The target was a SigE family RNA polymerase sigma factor from Micromonosporaceae.

Target sequence: MTFEEYVHARGAALVRFARLLTGDDHRADDLVQEVLAKAYVRWRRISSADRPDVYVRRMLVNGNTSWWRRRSNRELSVAEVADRPSGADLGTNASERDFMWRLVTRLPPRQRAVLVLRYYEDLDDATIAEILDCSPVTVRTTALRALAILRDRYRAFEPIMGGNRD

Starting nanobody (VHH), numbered sequentially: QVQLQESGGGLVQAGGSLRLSCAASGSSLSNYGMGWYRQAPGKQRELLASINVFGVTKYADSVKDRFTISRDNAKNTVYLQINSLKPEDTAVYYCNSKSLLSLPGEGGYWGQGTQVTVSS

Structure prediction before any mutation:
């Protein structure tokens, strides 16, 4: 598979993954562009691997983590923001999905990556472990911690989320 | 991935009760939202009850006083208790799992269904 064929076949999926991973369309586009430029230079090595799409997804995950490290260094004294969904989109399945996505985007990068790979990409934990360079046990425990955080945040926002309780 | 098997259906008299089971294999149900649906002949599949990954339940208005969804994570099984059954409850009952971050139009995993027949 040539690089151009790969980008044609996988490009849209990589952009969707990056948007879910970063939580920001502009950052996602920049991340994908950077990763594809690096993948182009190394395409012979990547395409000869057993699973080239695992390598490219690992590059996206690593790139997103590096971005958060650089931003964290610039914003050392920023108080955590109790970011509250304002509830403008009332009463639809799309609204609930958007609310859940907003909760996920506020997770630490590693936890967010695990949830996105498991629940959006529908990958098994062995494949996620390969992408994240860890064990399947670590993937499972990271997911459990992420889900516990989401559960606590979901309960905290439930009374203001959309009147279903009223 | 996730494989779902419904059981517990059958023939029952009006006013009776059944407990439907949805056993999962291949992955833990605690990682998925779950729903129970039914489809009568010639009708579209309708959502009856759901339980999300956080344990929050929702019910269709038509069944909220008679049906109860529950989950047993130790047995990797979701249940639907269906009480005060009526002939119009006759249908094939399905369980479905949905990922936390499913896109619109992505259906998740479905079981094969279990028949419930309510005689008058």
């Amino acid at each position: 598979m040539t690089f151009e064929e790969y980008v044609h076949a996988r490009g849209a999926a990589l952009v969707r993954f990056a948007r879910l991973l970063t939580g920001d369309d502009h950052r996602a586009d920049d991340l994908v562009q950077e990763v594809l430029a690096k993948a182009y230079v190394r395409w012979r090595r990547i395409s000869s691997a057993d699973r080239p799409d695992v390598y490219v997804r690992r590059m996206l995950v690593n790139g997103n983590t590096s971005w958060w490290r650089r931003r964290s260094n610039r914003e050392l004294s920023v108080a955590e923001v109790a970011d509250r969904p304002s509830g403008a989109d009332l009463g639809t399945n799309a609204s609930e999905r958007d609310f859940m996505w907003r909760l996920v985007t506020r997770l630490p990068p590693r936890q967010r990556a695990v949830l996105v790979l498991r629940y959006y990409e529908d990958l098994d934990d062995a494949t996620i472990a390969e992408i994240l360079d860890c064990s399947p046990v670590t993937v499972r425990t990271t997911a459990l911690r992420a889900l516990a955080i989401l559960r606590d945040r979901y309960r905290a926002f439930e009374p203001i989320m959309g009147g279903n309780r009223d | 991935q996730v494989q779902l098997q419904e059981s517990g259906g059958g023939l029952v008299q009006a006013g009776g009760s059944l407990r439907l089971s949805c056993a999962a294999s291949g992955s833990s149900l605690s990682n998925y939202g779950m729903g129970w649906y039914r489809q009568a002949p010639g009708k579209q599949r309708e959502l009856l009850a759901s339980i999300n990954v956080f344990g929050v339940t929702k019910y269709a208005d038509s069944v909220k006083d008679r049906f109860t969804i529950s989950r047993d994570n130790a047995k990797n099984t979701v249940y639907l208790q269906i009480n005060s059954l009526k002939p119009e409850d006759t249908a094939v009952y399905y369980c479905n799992s949905k990922s936390l971050l499913s896109l619109p139009g992505e259906g998740g995993y479905w079981g094969q269904g279990t028949q419930v027949t309510v005689s008058s």

All structures and binding effects described here were predicted, not measured.

## Design 1: S99R

The substitution evaluated was S99R, in binder CDR3, and it gave tighter predicted binding than the starting nanobody. Whereas the serine version could not be placed reliably, R99 lay against target Y120 and hydrogen-bonded to its backbone, suggesting that the longer side chain supplied an anchor. This design became the template, the best so far and the basis for further substitutions.

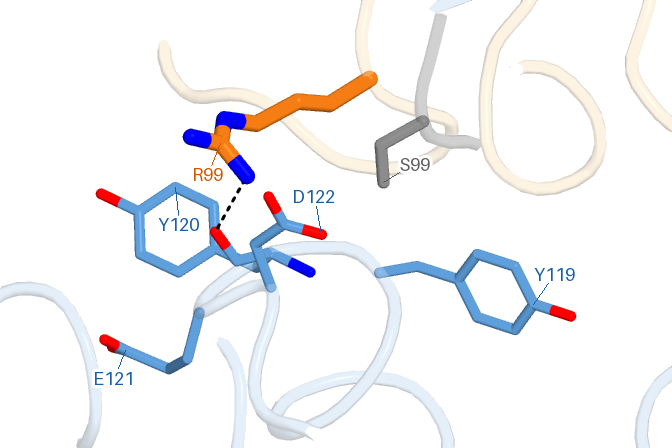
S99R near target Y119, Y120 and D122, with the old side chain gray, the new one orange and target residues blue. The close-ups each come from a single predicted structure, whose polar contacts are dashed; only those that persist from model to model count as bonds in the text.

## Design 2: L101V/P104G

For predicted binding, L101V/P104G was strongly detrimental. In the template's CDR3, L101 had contacted target V104, L115 and V116, and P104 had rested on target R97. The variant had no dependable pose, possibly because glycine loosened the loop, although neither substitution was isolated.

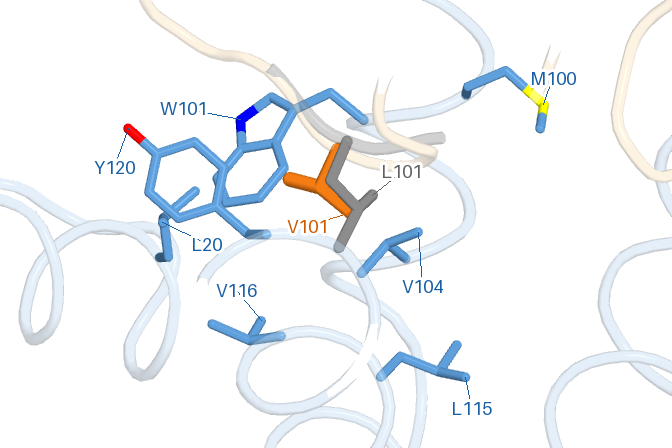
L101V among target V104, L115 and V116.

## Design 3: K98E/L101V

Applied to the template, K98E/L101V favored predicted binding, and both substitutions were kept. In CDR3, K98 had only grazed target N93, whereas E98 formed a salt bridge with target R97, a plausible benefit of reversing the charge. V101 retained leucine's hydrophobic partners and added target Y120. Binder R99 gained a hydrogen bond to the target Y119 backbone, P104 met target W101, and E106 gained a backbone hydrogen bond to target R97.

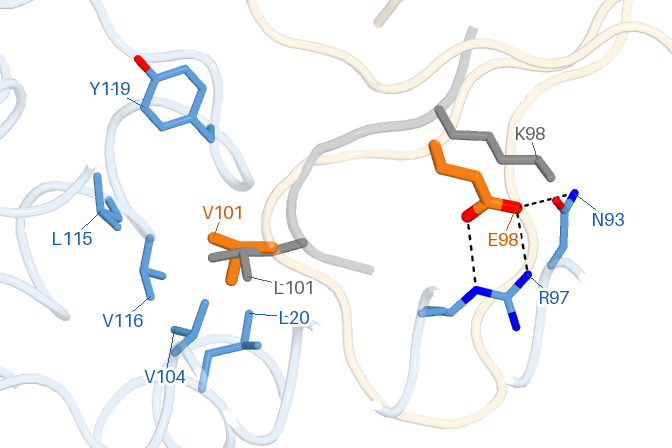
K98E/L101V with target N93, R97, V104, L115 and V116.

## Design 4: V56I/S102L

In the V56I/S102L variant, the modelled hold on the target was weaker. In CDR2, I56 kept valine's contact with target Y154 and added E158. In CDR3, L102 remained as peripheral as serine, while neighboring V101 lost target L115. The added bulk may have disturbed the fit.

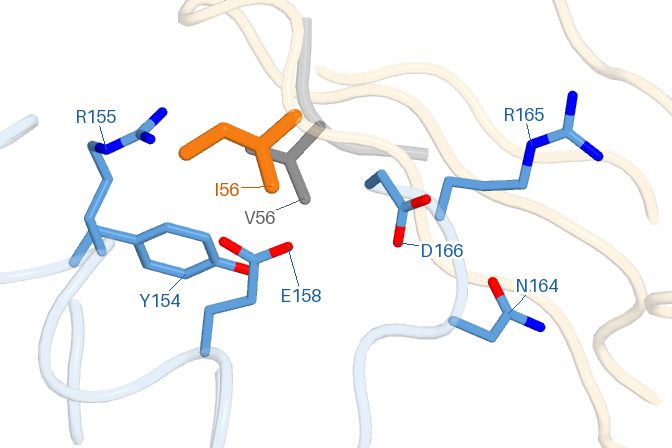
V56I beside target Y154 and E158.

## Design 5: F54W/L100V

F54W/L100V yielded a looser predicted binder than the template. In CDR2, W54 preserved phenylalanine's contacts with target M100, L147, L150, R151 and Y154 and hydrogen-bonded to the L147 backbone. In CDR3, however, V100 scarcely reached target M100 and Y119, where leucine had packed. Binder V56 also lost target Y154, and R99 its bond to target Y119. These losses apparently outweighed the new bond.

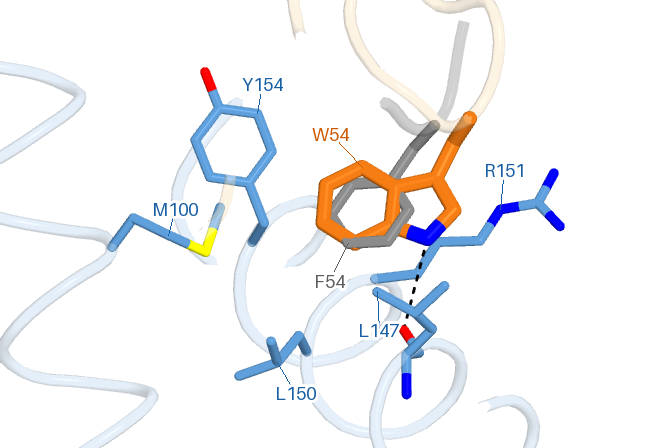
F54W among target M100, L147, L150, R151 and Y154.

## Design 6: E98K/L103G

In terms of computed binding, E98K/L103G was highly detrimental. Binder K98 replaced the salt bridge to target R97 with an approach between like charges. In the same loop, G103 gave up leucine's packing on target R16, R19 and L20, and P104 lost target W101. Repulsion and lost packing could both have contributed.

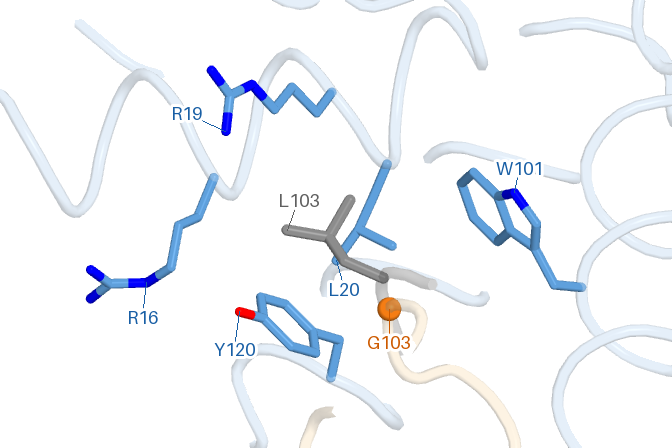
L103G facing target R16, R19 and L20.

## Design 7: P104L/E106W

Introduced into the template's CDR3, P104L/E106W strongly disfavored predicted binding. P104 had rested on target W101, while E106 had packed against target Y120 and hydrogen-bonded to it and to R97. No reliable pose remained to explain the result, although both proline's rigidity and glutamate's carboxylate had been removed.

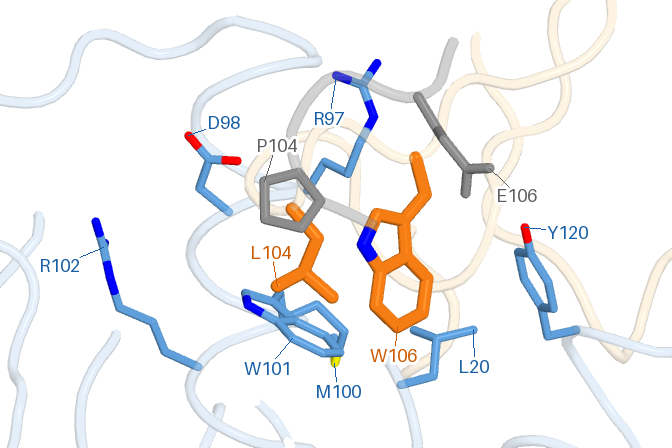
P104L/E106W, overlaid on the template's pose, near target R97, W101 and Y120.

## Design 8: P104G/G107S

With P104G/G107S, the nanobody's predicted grip was much weaker. P104 had contacted target W101 and G107 had brushed target R97, but neither replacement engaged the target consistently. Binder L103 also lost target R19, and E106 its backbone bond to R97. Every design lacking P104 had fared much worse, suggesting that proline shaped CDR3, though it was never substituted alone.

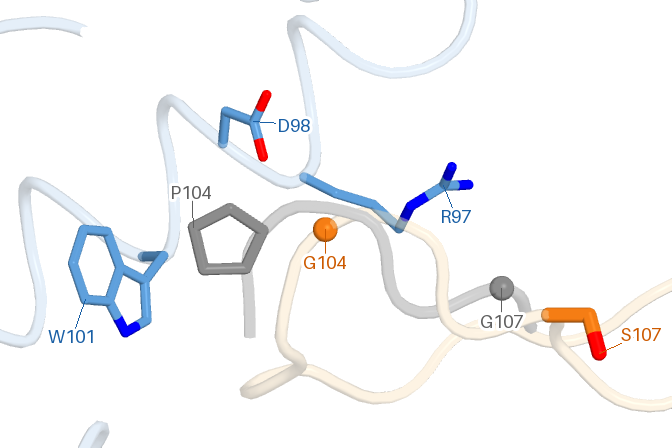
P104G/G107S near target R97, D98 and W101.

## Design 9: L103F/E106D

Evaluation of L103F/E106D gave a looser predicted binder. F103 added target Y120 to leucine's contacts, while the shorter D106 exchanged glutamate's bonds to target R97 and Y120 for a salt bridge with R16. The nanobody shifted: its V101 gained target W101 but lost L115 and Y120, and its R99 lost the bond to target Y119. The new contacts seemingly did not compensate.

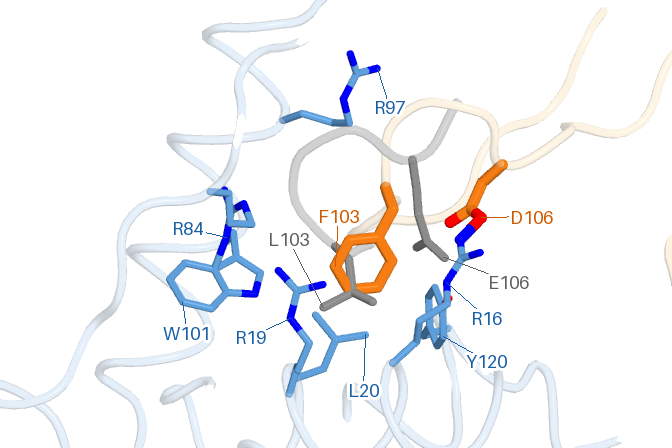
L103F/E106D with target R16, R19, L20, R97 and Y120.

## Design 10: N52V/L100M

For modelled binding, N52V/L100M was beneficial, and it became the template. In CDR2, V52 packed against target Y154, which asparagine had only skimmed. Binder M100 kept leucine's contacts with target M100 and Y119 and extended to L115, L147 and L150. Both side chains plausibly suited these largely nonpolar helical surfaces better. Binder V53 and V56 gained target Y119 and R155, respectively, and F54 gained a backbone hydrogen bond to target R151, although V101 lost target L115 and P104 lost target W101.

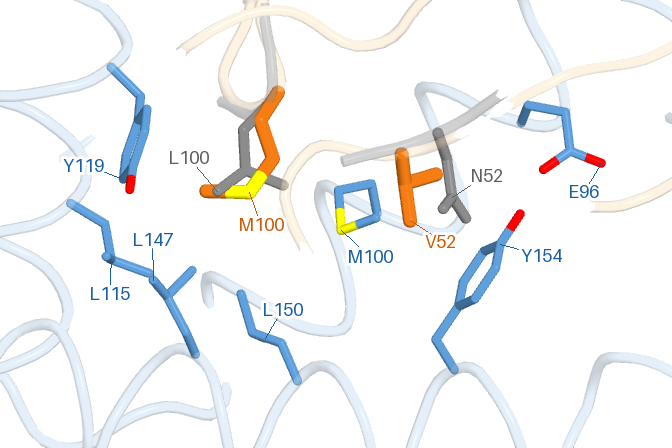
N52V/L100M with target M100, L115, Y119, L147, L150 and Y154.

## Design 11: T57F/L103W

On the new template, T57F/L103W markedly disfavored computed binding. Position 57 in CDR2 remained marginal to the interface, and W103 added target Y120 to leucine's contacts. Binder F54 lost its backbone bond to target R151, but the contacts did not readily explain so large a decline.

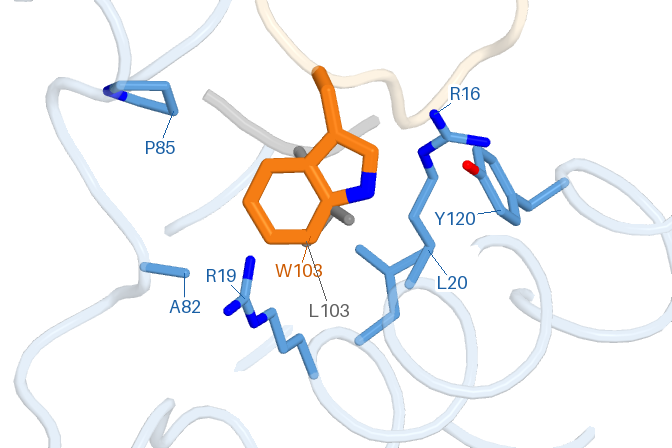
L103W beside target R16, R19, L20 and Y120.

## Design 12: S102F/L103I

In the S102F/L103I variant, the expected hold on the target was weaker. F102 settled against target R97, which serine had hardly reached, but I103 kept only target L20, perhaps because its branched shape fitted less well. Binder E106 traded target Y120 for a salt bridge with R16, F54 gained target L147, and binder M100 lost target L150.

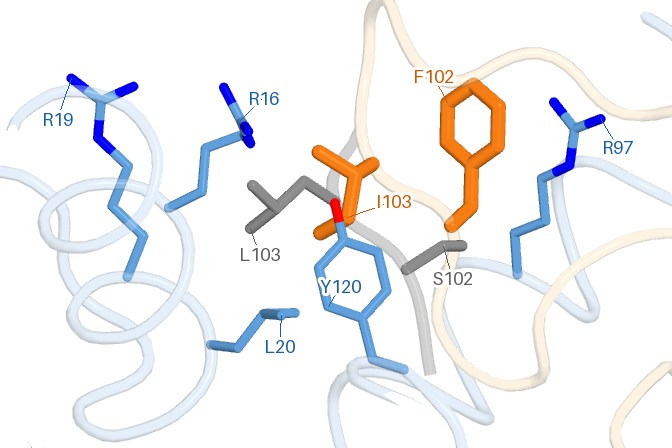
S102F/L103I near target R16, R19, L20 and R97.

## Design 13: R99F

R99F, evaluated alone, produced a far looser predicted binder. Arginine had hydrogen-bonded to the backbone of target Y119 and Y120 and formed a salt bridge with target D122. Phenylalanine preserved only the packing against Y120, implying that arginine's polar interactions accounted for much of its value.

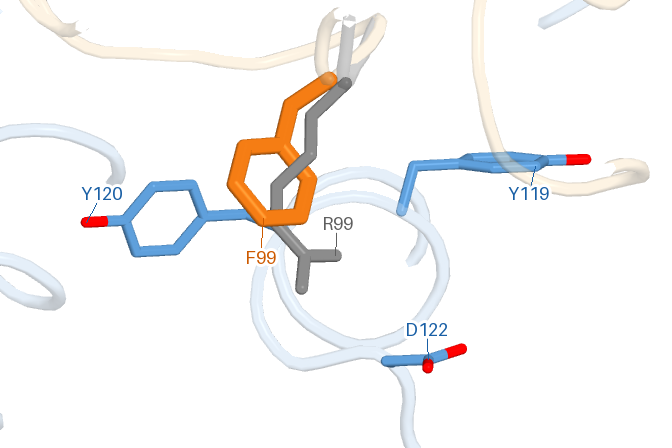
R99F beside target Y119, Y120 and D122.

## Design 14: E98S/V101F

As far as predicted binding went, E98S/V101F was detrimental. S98 forfeited the hydrogen bond to target N93 and the salt bridge with R97. F101 kept target L20 and exchanged Y120 for target W101, V104, L115 and V116. Binder M100 lost target L115, while K58 gained a hydrogen bond to the target Y154 backbone. Broader hydrophobic contact apparently did not offset the losses.

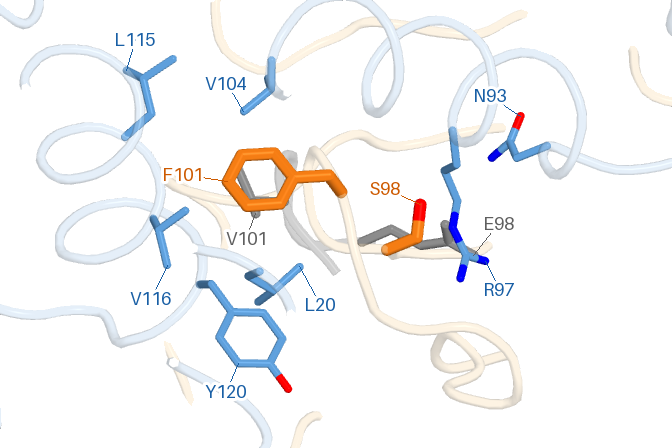
E98S/V101F with target L20, N93, R97, V104, L115 and V116.

## Design 15: S102L

Applied to the template, S102L was about neutral for predicted binding and was not retained. Like serine, leucine made only glancing contact with target L20, R97, W101 and Y120, while binder V101 lost target Y120. This hinted that V56I had been the liability in design 4, although the templates differed.

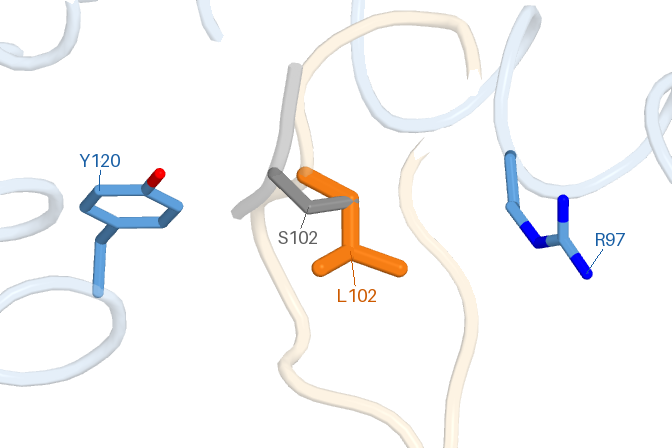
S102L near target R97 and Y120.

## Design 16: N96S/E106T

With N96S/E106T in CDR3, the modelled hold was weaker. S96 lost asparagine's faint contact with target N93. T106 kept the backbone bond to target R97 but no longer engaged Y120, probably for lack of reach. The pose moved, with binder M100 losing target L115 and binder K58 gaining target Y154 and P159.

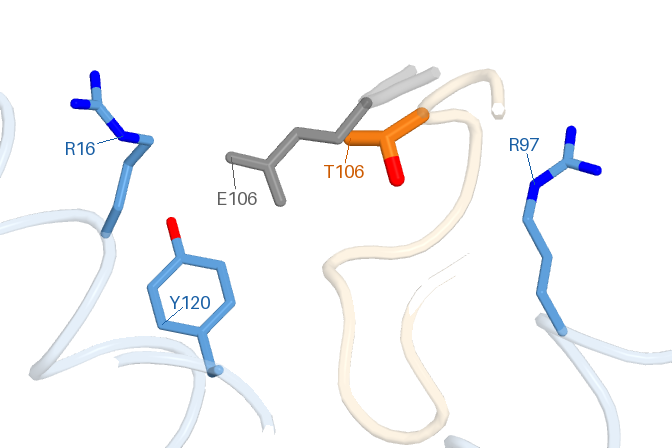
E106T near target R16, R97 and Y120.

## Final design and target preferences

Design 10 was the best overall, carrying N52V/K98E/S99R/L100M/L101V. Its predicted binding was far better than that of the starting nanobody, and its interface was modelled with moderate confidence.

Final sequence: QVQLQESGGGLVQAGGSLRLSCAASGSSLSNYGMGWYRQAPGKQRELLASIVVFGVTKYADSVKDRFTISRDNAKNTVYLQINSLKPEDTAVYYCNSERMVSLPGEGGYWGQGTQVTVSS

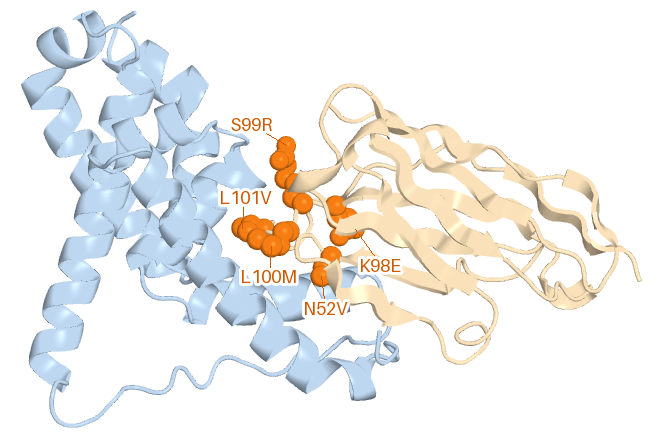
The final complex, with the target pale blue, the binder pale orange and side chains differing from the start as orange spheres.

The predictions favored a CDR3 that combined charged anchors with aliphatic packing. Arginine at 99, the only preference isolated by single substitutions, engaged target D122 and the Y119 and Y120 backbone. Glutamate at 98 complemented target R97, and glutamate at 106 reached target Y120. Between them, flexible methionine at 100, valine at 101 and leucine at 103 fitted the target's helices, probably supported by proline at 104. In CDR2, hydrophobic V52, F54 and V56 gathered around target Y154. Binder N31 and V53 against target Y119, and framework Y37 and K58 against target N93 and E96, completed the interface but were never varied.

The predictions disfavored designs that removed the charged anchors, replaced binder P104 or L103, or shortened binder residue 100. Larger aromatic side chains often added contacts, but no design introducing one improved predicted binding, and leucine at 102 offered no advantage over serine.